Biochemist: The target is a DUF465 domain-containing protein from Nitrospirota, possibly just one domain of it: MQTEQGLADQLRQTSREFKSLEETHHRLDGELNELQRRHVLTPQEEVVKKHLQKEKLAMKDKMAELLRQYREQGTVHAAH

The starting design is a minibinder of 69 residues: SNAEADILLALLEQEDFLDEMLDILQEPADANAGDPEARKILDRAIRIVRKMKKEISKKISSALRAISQ

Predicted structure:
């Protein structure tokens, strides 16, 4: 069983990670929407778009993992 | 809570689907070159997908703020 301080530290870290992911999602959504309004992109714009798409996929993978951890933390709390 | 996590996961899956649809619809229209009727249909579909995506993005932001508090 985790200590009360150790569990509180885990919850604070998870909250910070979700806040960071919200900020990242907002930025990437805006940058990708701007590029996606254009039907023809320069070669450099294509490179930027592909980079942003990869970053968005990585962010979504991180969100899914954090949500799985969030469920586990909620289950541990309910058992107390 | 489990309900909050379920909602956010479903929203992320819906966003993935809309992003994929948008990429398909915005692909260079070589197959539709010179067909203004087909281009009008595709442009309308793109606007609809963008509107749906904007609504989903707002819900994702709201769900993330709720979980992070």
């Amino acid at each position: 069983m985790q200590t009360e301080q150790g569990l509180a530290d885990q919850l604070r870290q998870t909250s910070r990670e979700f806040k960071s992911l919200e900020e990242t999602h907002h930025r990437l959504d805006g940058e990708l929407n701007e590029l996606q309004r254009r039907h023809v992109l320069t070669p450099q714009e294509e490179v930027v778009k592909k980079h942003l798409q990869k970053e968005k996929l990585a962010m979504k993978d991180k969100m899914a993992e954090l949500l799985r951890q969030y469920r586990e933390q909620g289950t541990v709390h309910a058992a107390h | 809570s489990n309900a909050e996590a379920d909602i956010l996961l479903a929203l992320l899956e819906q966003e993935d689907f809309l992003d994929e649809m948008l990429d398909i619809l915005q692909e260079p229209a070589d197959a539709n070159a010179g067909d203004p009727e087909a281009r009008k249909i595709l442009d309308r579909a793109i606007r609809i997908v963008r509107k749906m995506k904007k609504e989903i993005s707002k819900k994702i932001s709201s769900a993330l703020r709720a979980i992070s508090q």

Where does it sit?

Structural biologist: Every structure and binding outcome discussed here is a computational prediction, not a measurement. The binder lays two helices against a mostly helical site. There the target offers hydrophobic side chains, including Phe18, Met63, Leu67 and Tyr70, positive charges at Lys56, Lys60 and Arg71, and a polar stretch running from Glu22 to a loop at Arg38 and His39.

Biochemist: With the starting design as the baseline, what does Leu12Met do in the binder's first helix?

Structural biologist: It ranks worse. Leu12 rests against the target's Lys60 and Met63, whereas the methionine variant cannot be placed reliably. Both residues are hydrophobic, so the branched, less flexible leucine may simply fit this spot better.

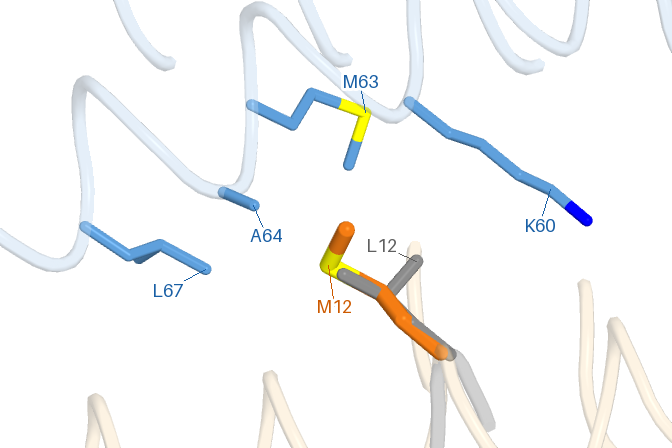
Leu12Met, with the old side chain in gray, the new one in orange, and target Lys60, Met63, Ala64 and Leu67 in blue. Dashes in these pictures mark polar contacts in a single prediction; the text goes by what most predictions agree on, which may be fewer bonds.

Biochemist: What about Glu15Met in the first helix with Lys53Glu in the second?

Structural biologist: Computed binding goes down. Glu15 forms salt bridges with target Lys56 and Lys60 and a hydrogen bond with His25, while the binder's Lys53 hydrogen-bonds to target Asn33. The variant's position is uncertain. Methionine cannot keep those bridges, but either replacement could be responsible.

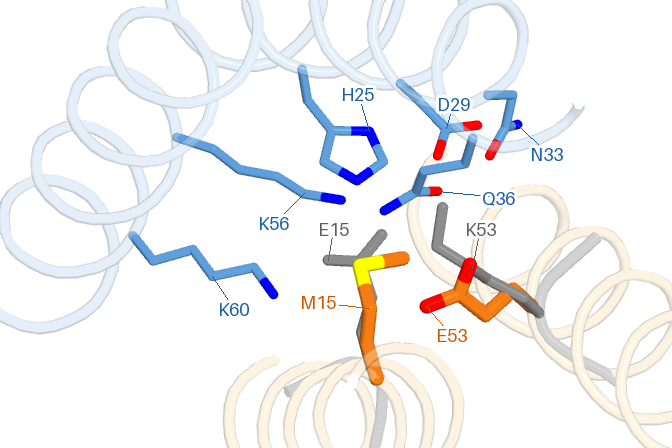
Glu15Met and Lys53Glu overlaid on the baseline pose, with target His25, Asp29, Asn33, Gln36, Lys56 and Lys60.

Biochemist: The next step pairs Asp19Ala with Ser57Ile, again one in each helix.

Structural biologist: That pair is strongly disfavored by the calculation. Asp19 pairs with target Lys56 and Lys60, and Ser57 hydrogen-bonds to target Asp29. No dependable complex emerges, plausibly because neither nonpolar side chain can satisfy those charged partners.

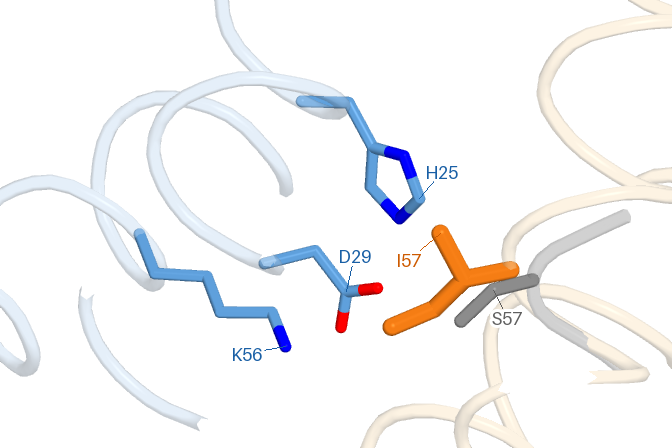
Ser57Ile overlaid on the baseline pose, with target His25, Asp29 and Lys56.

Biochemist: How does Leu64Tyr fare in the second helix?

Structural biologist: Predicted binding is much weaker. Leu64 nestles among the target's Phe18, Glu22 and Met63. Tyrosine's contacts cannot be assigned, but its larger ring and polar hydroxyl may be hard to accommodate there.

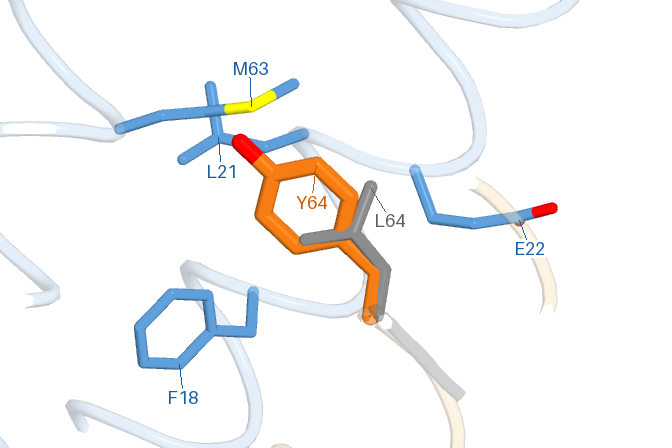
Leu64Tyr overlaid on the baseline pose, with target Phe18, Leu21, Glu22 and Met63.

Biochemist: And Gln69Leu, at the binder's C-terminus?

Structural biologist: It is predicted to be deleterious. Gln69 only grazes target Ser15, and the variant has no trustworthy placement. So slight a contact does not explain the result.

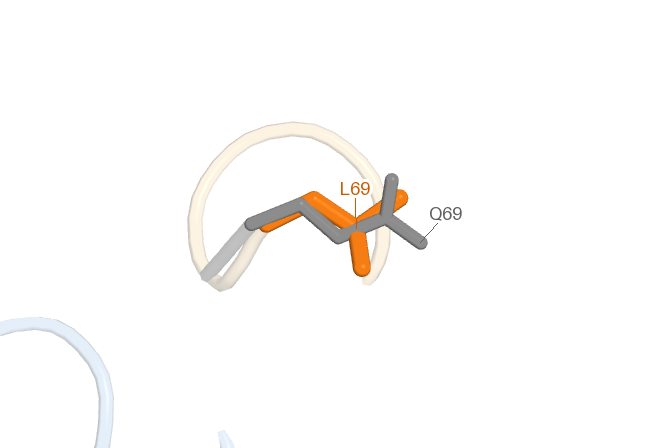
Gln69Leu, with no target residue near enough to be drawn.

Biochemist: Near the other end, what happens with Glu4Ala?

Structural biologist: The design ranks worse. Glu4 hydrogen-bonds to target Tyr70, which alanine's methyl group cannot do. That may matter in this baseline, though without a reliable model of the variant the explanation is tentative.

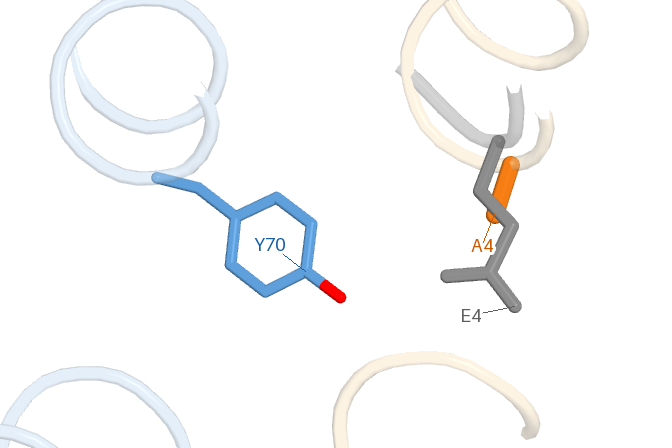
Glu4Ala beside target Tyr70.

Biochemist: Then comes Glu4Phe, together with Ile60His in the second helix.

Structural biologist: Computed binding drops sharply. In the baseline, Glu4 bonds to target Tyr70 and Ile60 leans on target His25. The new arrangement is unresolved. Phenylalanine gives up the carboxylate and histidine puts a polar ring at a packing position, but their effects cannot be separated.

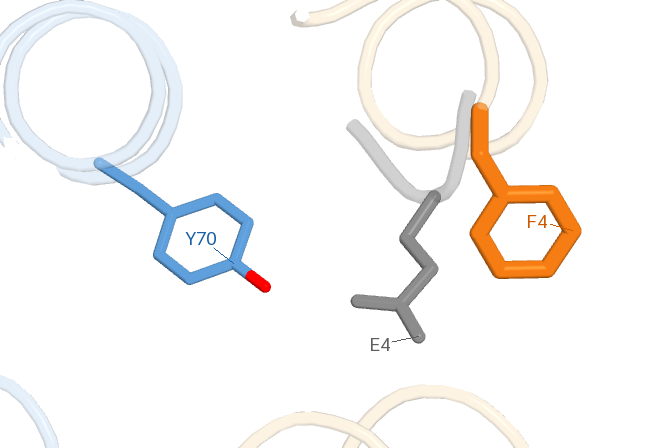
Glu4Phe overlaid on the baseline pose, with target Tyr70.

Biochemist: What about Ile46Gln with Ser68Ala, both in the second helix?

Structural biologist: Together they are predicted to be beneficial, and both enter the baseline. Ile46 has no consistent partner, while Gln46 brushes target Gln36 and His39. Ala68 keeps serine's backbone hydrogen bond to target Ser15 and its contact with Lys19, though not with Phe18.

Elsewhere, the binder's Gln26 gains hydrogen bonds to the backbone of target Leu35 and Arg38, plus packing against Leu41, while the binder's Arg50 loses its bond to the backbone of target Gln36. Better seating by the loop or alanine's preference for helices could contribute, but neither replacement can be credited alone.

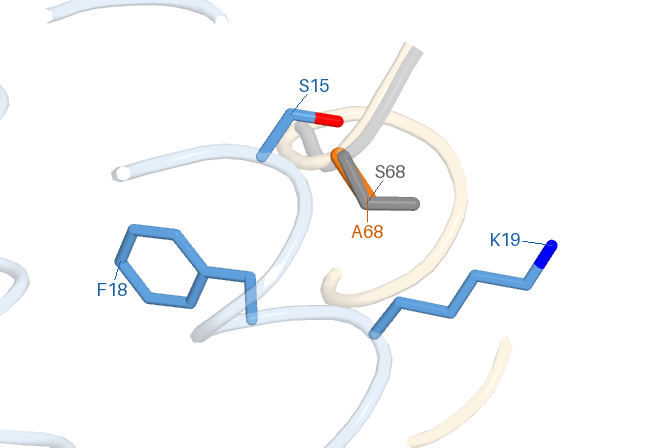
Ser68Ala with target Ser15, Phe18 and Lys19.

Biochemist: On that baseline, how does Gln26Asn do in the first helix?

Structural biologist: Predicted binding is weaker. Gln26 reaches the target's backbone at Leu35 and Arg38, lies against Leu41 and hydrogen-bonds to Lys49. Asn26 instead bonds to the backbone of target Gln36. One methylene shorter, it apparently cannot span the same network.

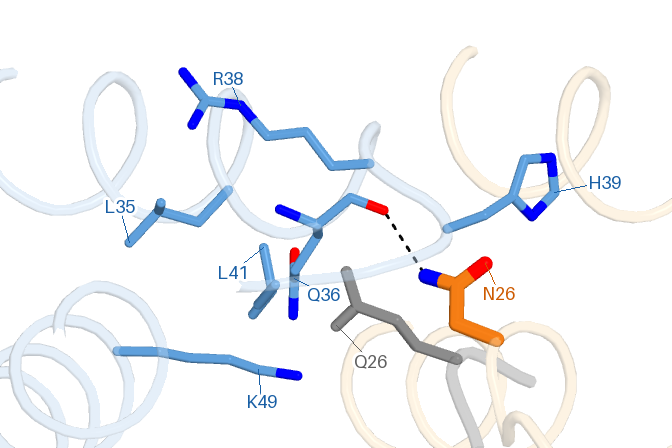
Gln26Asn with target Leu35, Gln36, Arg38, His39, Leu41 and Lys49.

Biochemist: And Ala5Phe, early in the same helix?

Structural biologist: It ranks far worse. Ala5 sits against target Arg71, and the variant finds no convincing position. A space suited to a methyl group may have little room for a phenyl ring.

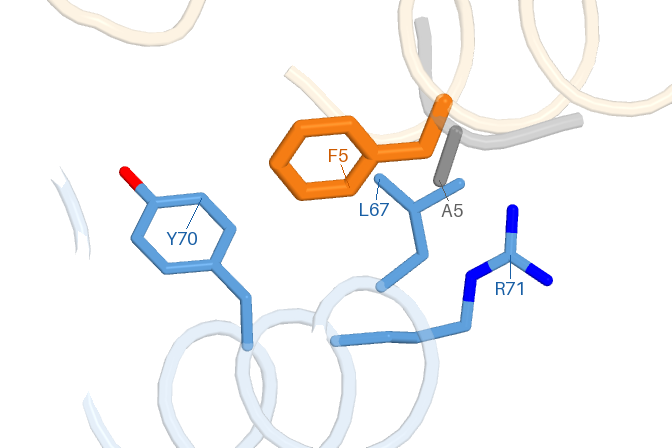
Ala5Phe with target Leu67, Tyr70 and Arg71.

Biochemist: The next step is Ala68Pro, at the end of the second helix.

Structural biologist: The calculation disfavors it. Ala68 hydrogen-bonds through its backbone to target Ser15 and touches Lys19, whereas proline merely rests against Ser15. Its ring restricts the backbone and removes the amide hydrogen, which could disturb the geometry of this helix end.

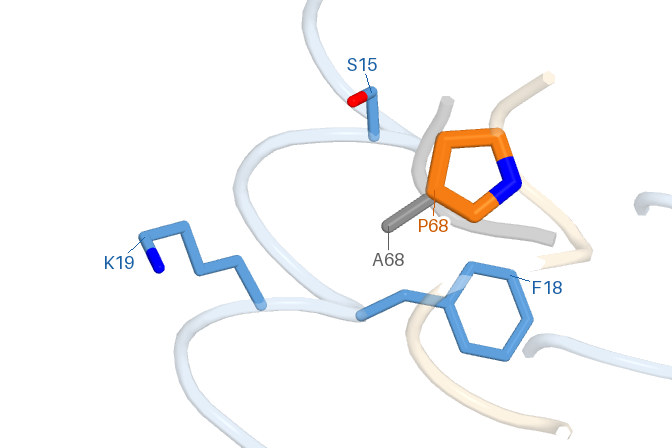
Ala68Pro with target Ser15, Phe18 and Lys19.

Biochemist: What does Gln46Tyr do?

Structural biologist: It is predicted to be neutral, so Gln46 stays. Tyrosine turns glancing contacts with target Gln36 and His39 into packing and hydrogen-bonds to the Gln36 backbone. The binder's Asp19, Gln26 and Glu27 also gain contacts in that region. However, its Glu15 stops packing against target His25, and its Asp23 and Lys53 lose hydrogen bonds to target Gln53 and Asn33, respectively. The gains and losses seem to cancel.

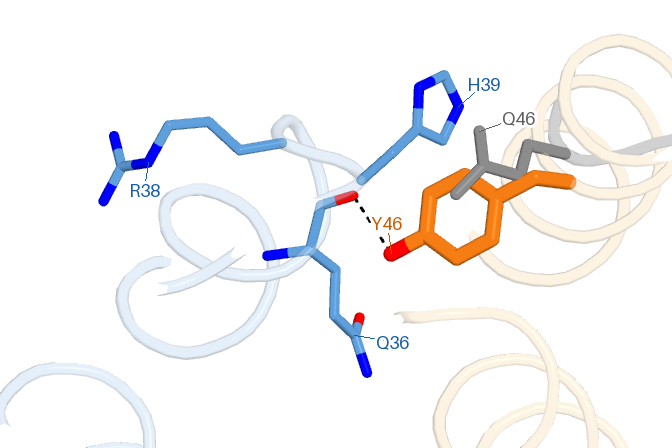
Gln46Tyr with target Gln36, Arg38 and His39.

Biochemist: How about Asp6Asn in the first helix with Arg39Met in the second?

Structural biologist: Computed binding falls a long way. Asp6 makes a salt bridge with target Arg71, while Arg39 hardly reaches target His39. The variant cannot be positioned with confidence. Neutralizing the aspartate is a plausible cause, although this step does not isolate it.

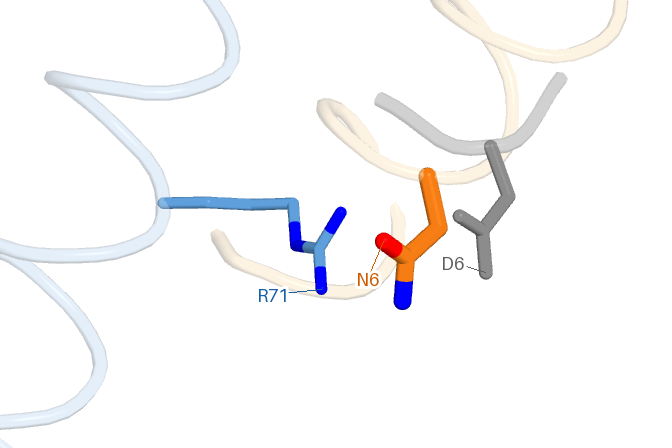
Asp6Asn beside target Arg71.

Biochemist: And Glu15His on its own?

Structural biologist: It is predicted to be strongly deleterious. Glu15 engages target His25, Lys56 and Lys60, despite lying near the like charge of Asp29. Histidine's contacts are unknown, but like methionine earlier it lacks a negative charge. Both outcomes suggest that pairing with the lysines outweighs the nearby repulsion.

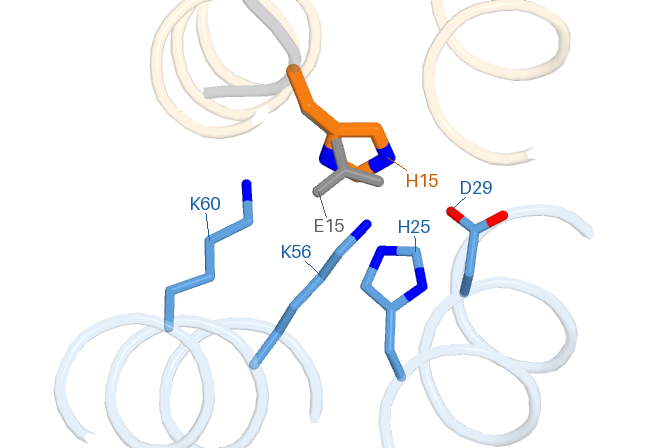
Glu15His overlaid on the baseline pose, with target His25, Asp29, Lys56 and Lys60.

Biochemist: What happens with Leu9Glu, also in the first helix?

Structural biologist: Computed binding goes up, and Glu9 joins the baseline. Leu9 lies against the target's Ala64 and Leu67. Glutamate gives up the alanine contact, keeps the leucine contact and adds a salt bridge to target Arg71. It seems to suit this border between hydrophobic and charged surface, with methylenes for packing and a carboxylate for the arginine.

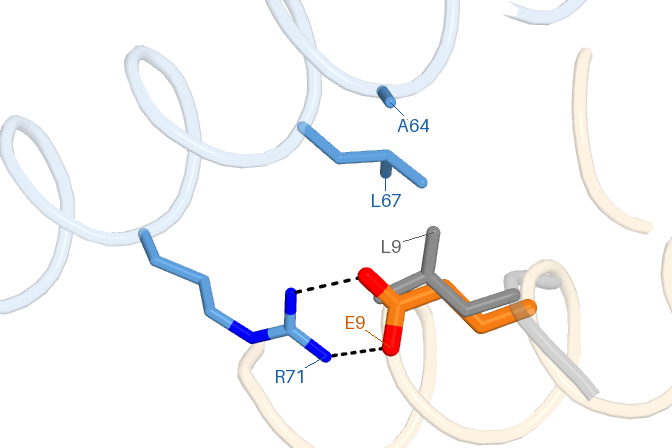
Leu9Glu with target Ala64, Leu67 and Arg71.

Biochemist: And Ile67Leu, in the binder's second helix?

Structural biologist: It ranks better and is carried forward. Both isomers contact target Phe18 and Tyr70. Meanwhile, the binder's Glu4 and Asp23 lose their hydrogen bonds to target Tyr70 and Gln53, and its Ala5 leaves target Arg71. The contacts do not explain the gain, though leucine's shape or greater helix propensity might.

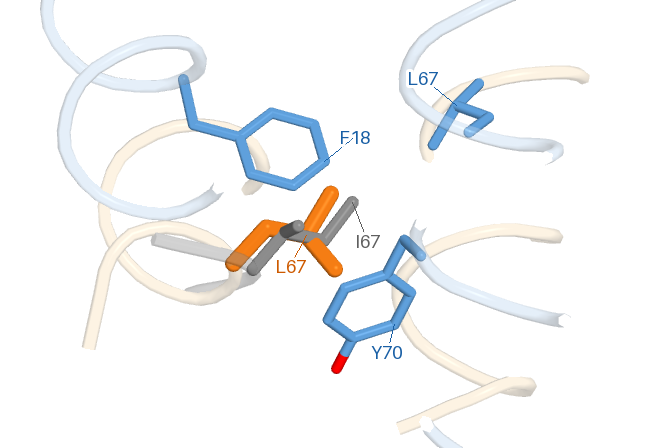
The binder's Ile67Leu with the target's Phe18, Leu67 and Tyr70.

Biochemist: Next is Asp30Ala in the first helix with Arg50Phe in the second.

Structural biologist: The calculation disfavors this heavily. Asp30 only skims target His39, and Ala30 has no steady partner. Arg50 lies along target Arg37, whereas Phe50 meets Gln36. The binder also shifts, separating its Leu8 from target Met63 and breaking the bond from its Gln26 to the target's His39 backbone. The cost may therefore be spread across the interface.

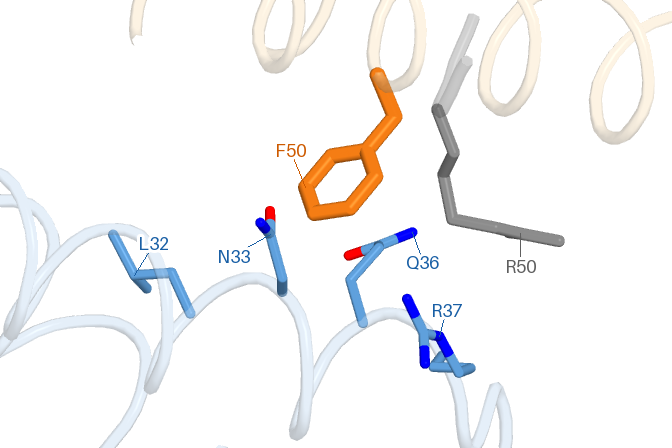
Arg50Phe with target Leu32, Asn33, Gln36 and Arg37.

Biochemist: What about Glu4Ser combined with Leu64Val?

Structural biologist: Predicted binding is far weaker. In this baseline Glu4 scarcely meets target Tyr70, and Ser4 makes no lasting contact. Leu64 fits against target Leu21, Glu22 and Met63, while the shorter valine touches Phe18 and Glu22.

The binder's Ala5 and Asp23 regain their earlier contacts, but its Lys53 loses a bond to target Gln36, its Arg65 loses packing against target Glu22, and its Asp30 approaches the like charge of target Glu46. Given the Leu64Tyr result, a poor fit at position 64 is plausible, though serine may contribute.

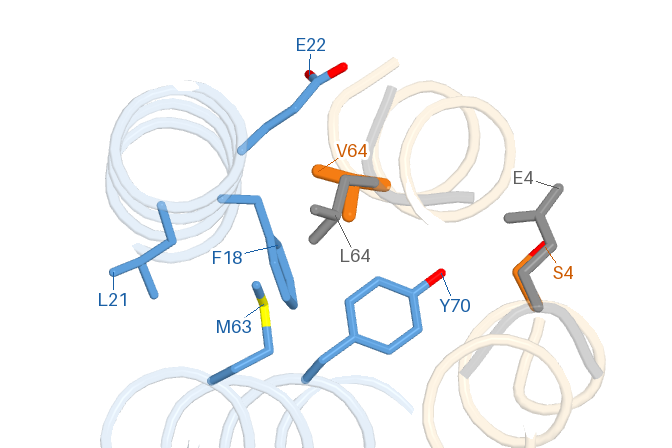
Leu64Val and Glu4Ser with target Phe18, Leu21, Glu22, Met63 and Tyr70.

Biochemist: How do Asn2Glu and Lys51Arg fare, one in each helix?

Structural biologist: They rank far worse. Asn2 is only in fleeting contact with target Tyr70 and Arg71, and Lys51 has no regular partner on the target. The variant yields no reliable complex, and these contacts leave so large a loss unexplained.

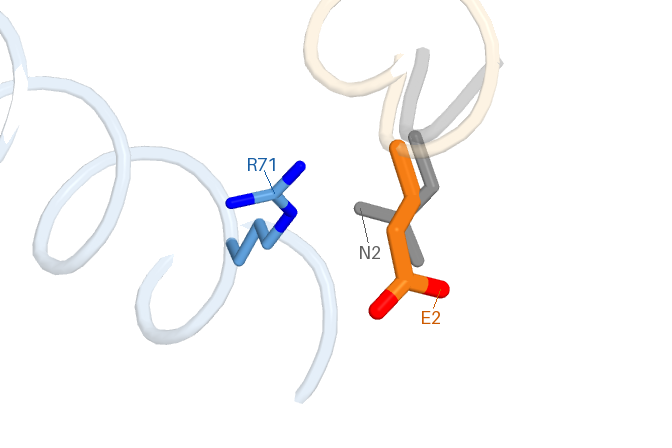
Asn2Glu overlaid on the baseline pose, with target Arg71.

Biochemist: Which design comes out best overall?

Structural biologist: The one carrying Leu9Glu, Ile46Gln, Ile67Leu and Ser68Ala. It ranks far better than the start, and its interface is predicted with confidence. Its sequence is: SNAEADILEALLEQEDFLDEMLDILQEPADANAGDPEARKILDRAQRIVRKMKKEISKKISSALRALAQ

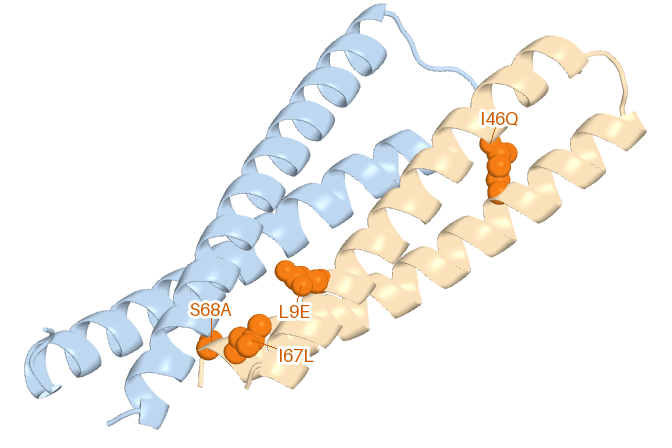
The whole final complex, with the target in pale blue, the binder in pale orange and the side chains that differ from the start as orange spheres.

Biochemist: So what does this target want from a binder?

Structural biologist: The predictions favor an acidic first helix facing the target's positive charges. The binder's Asp6 and Glu9 pair with target Arg71, and its Glu15, Asp16 and Asp19 serve target Lys56 and Lys60. Single replacements support glutamate at positions 9 and 15 most directly.

They also favor leucine at binder positions 12, 64 and 67, against the surface formed by target Phe18, Leu21, Met63 and Tyr70. On the binder, position 5 suits a small side chain, position 26 suits glutamine's reach toward the target's loop backbone, and Gln46 and Ala68 are favored as a pair.

The calculations argue against removing the binder's paired negative charges, putting aromatic rings at positions 5 or 64, shortening Gln26, or placing proline at 68. They also suggest judging the whole interface, since new contacts in one place can come with losses in another.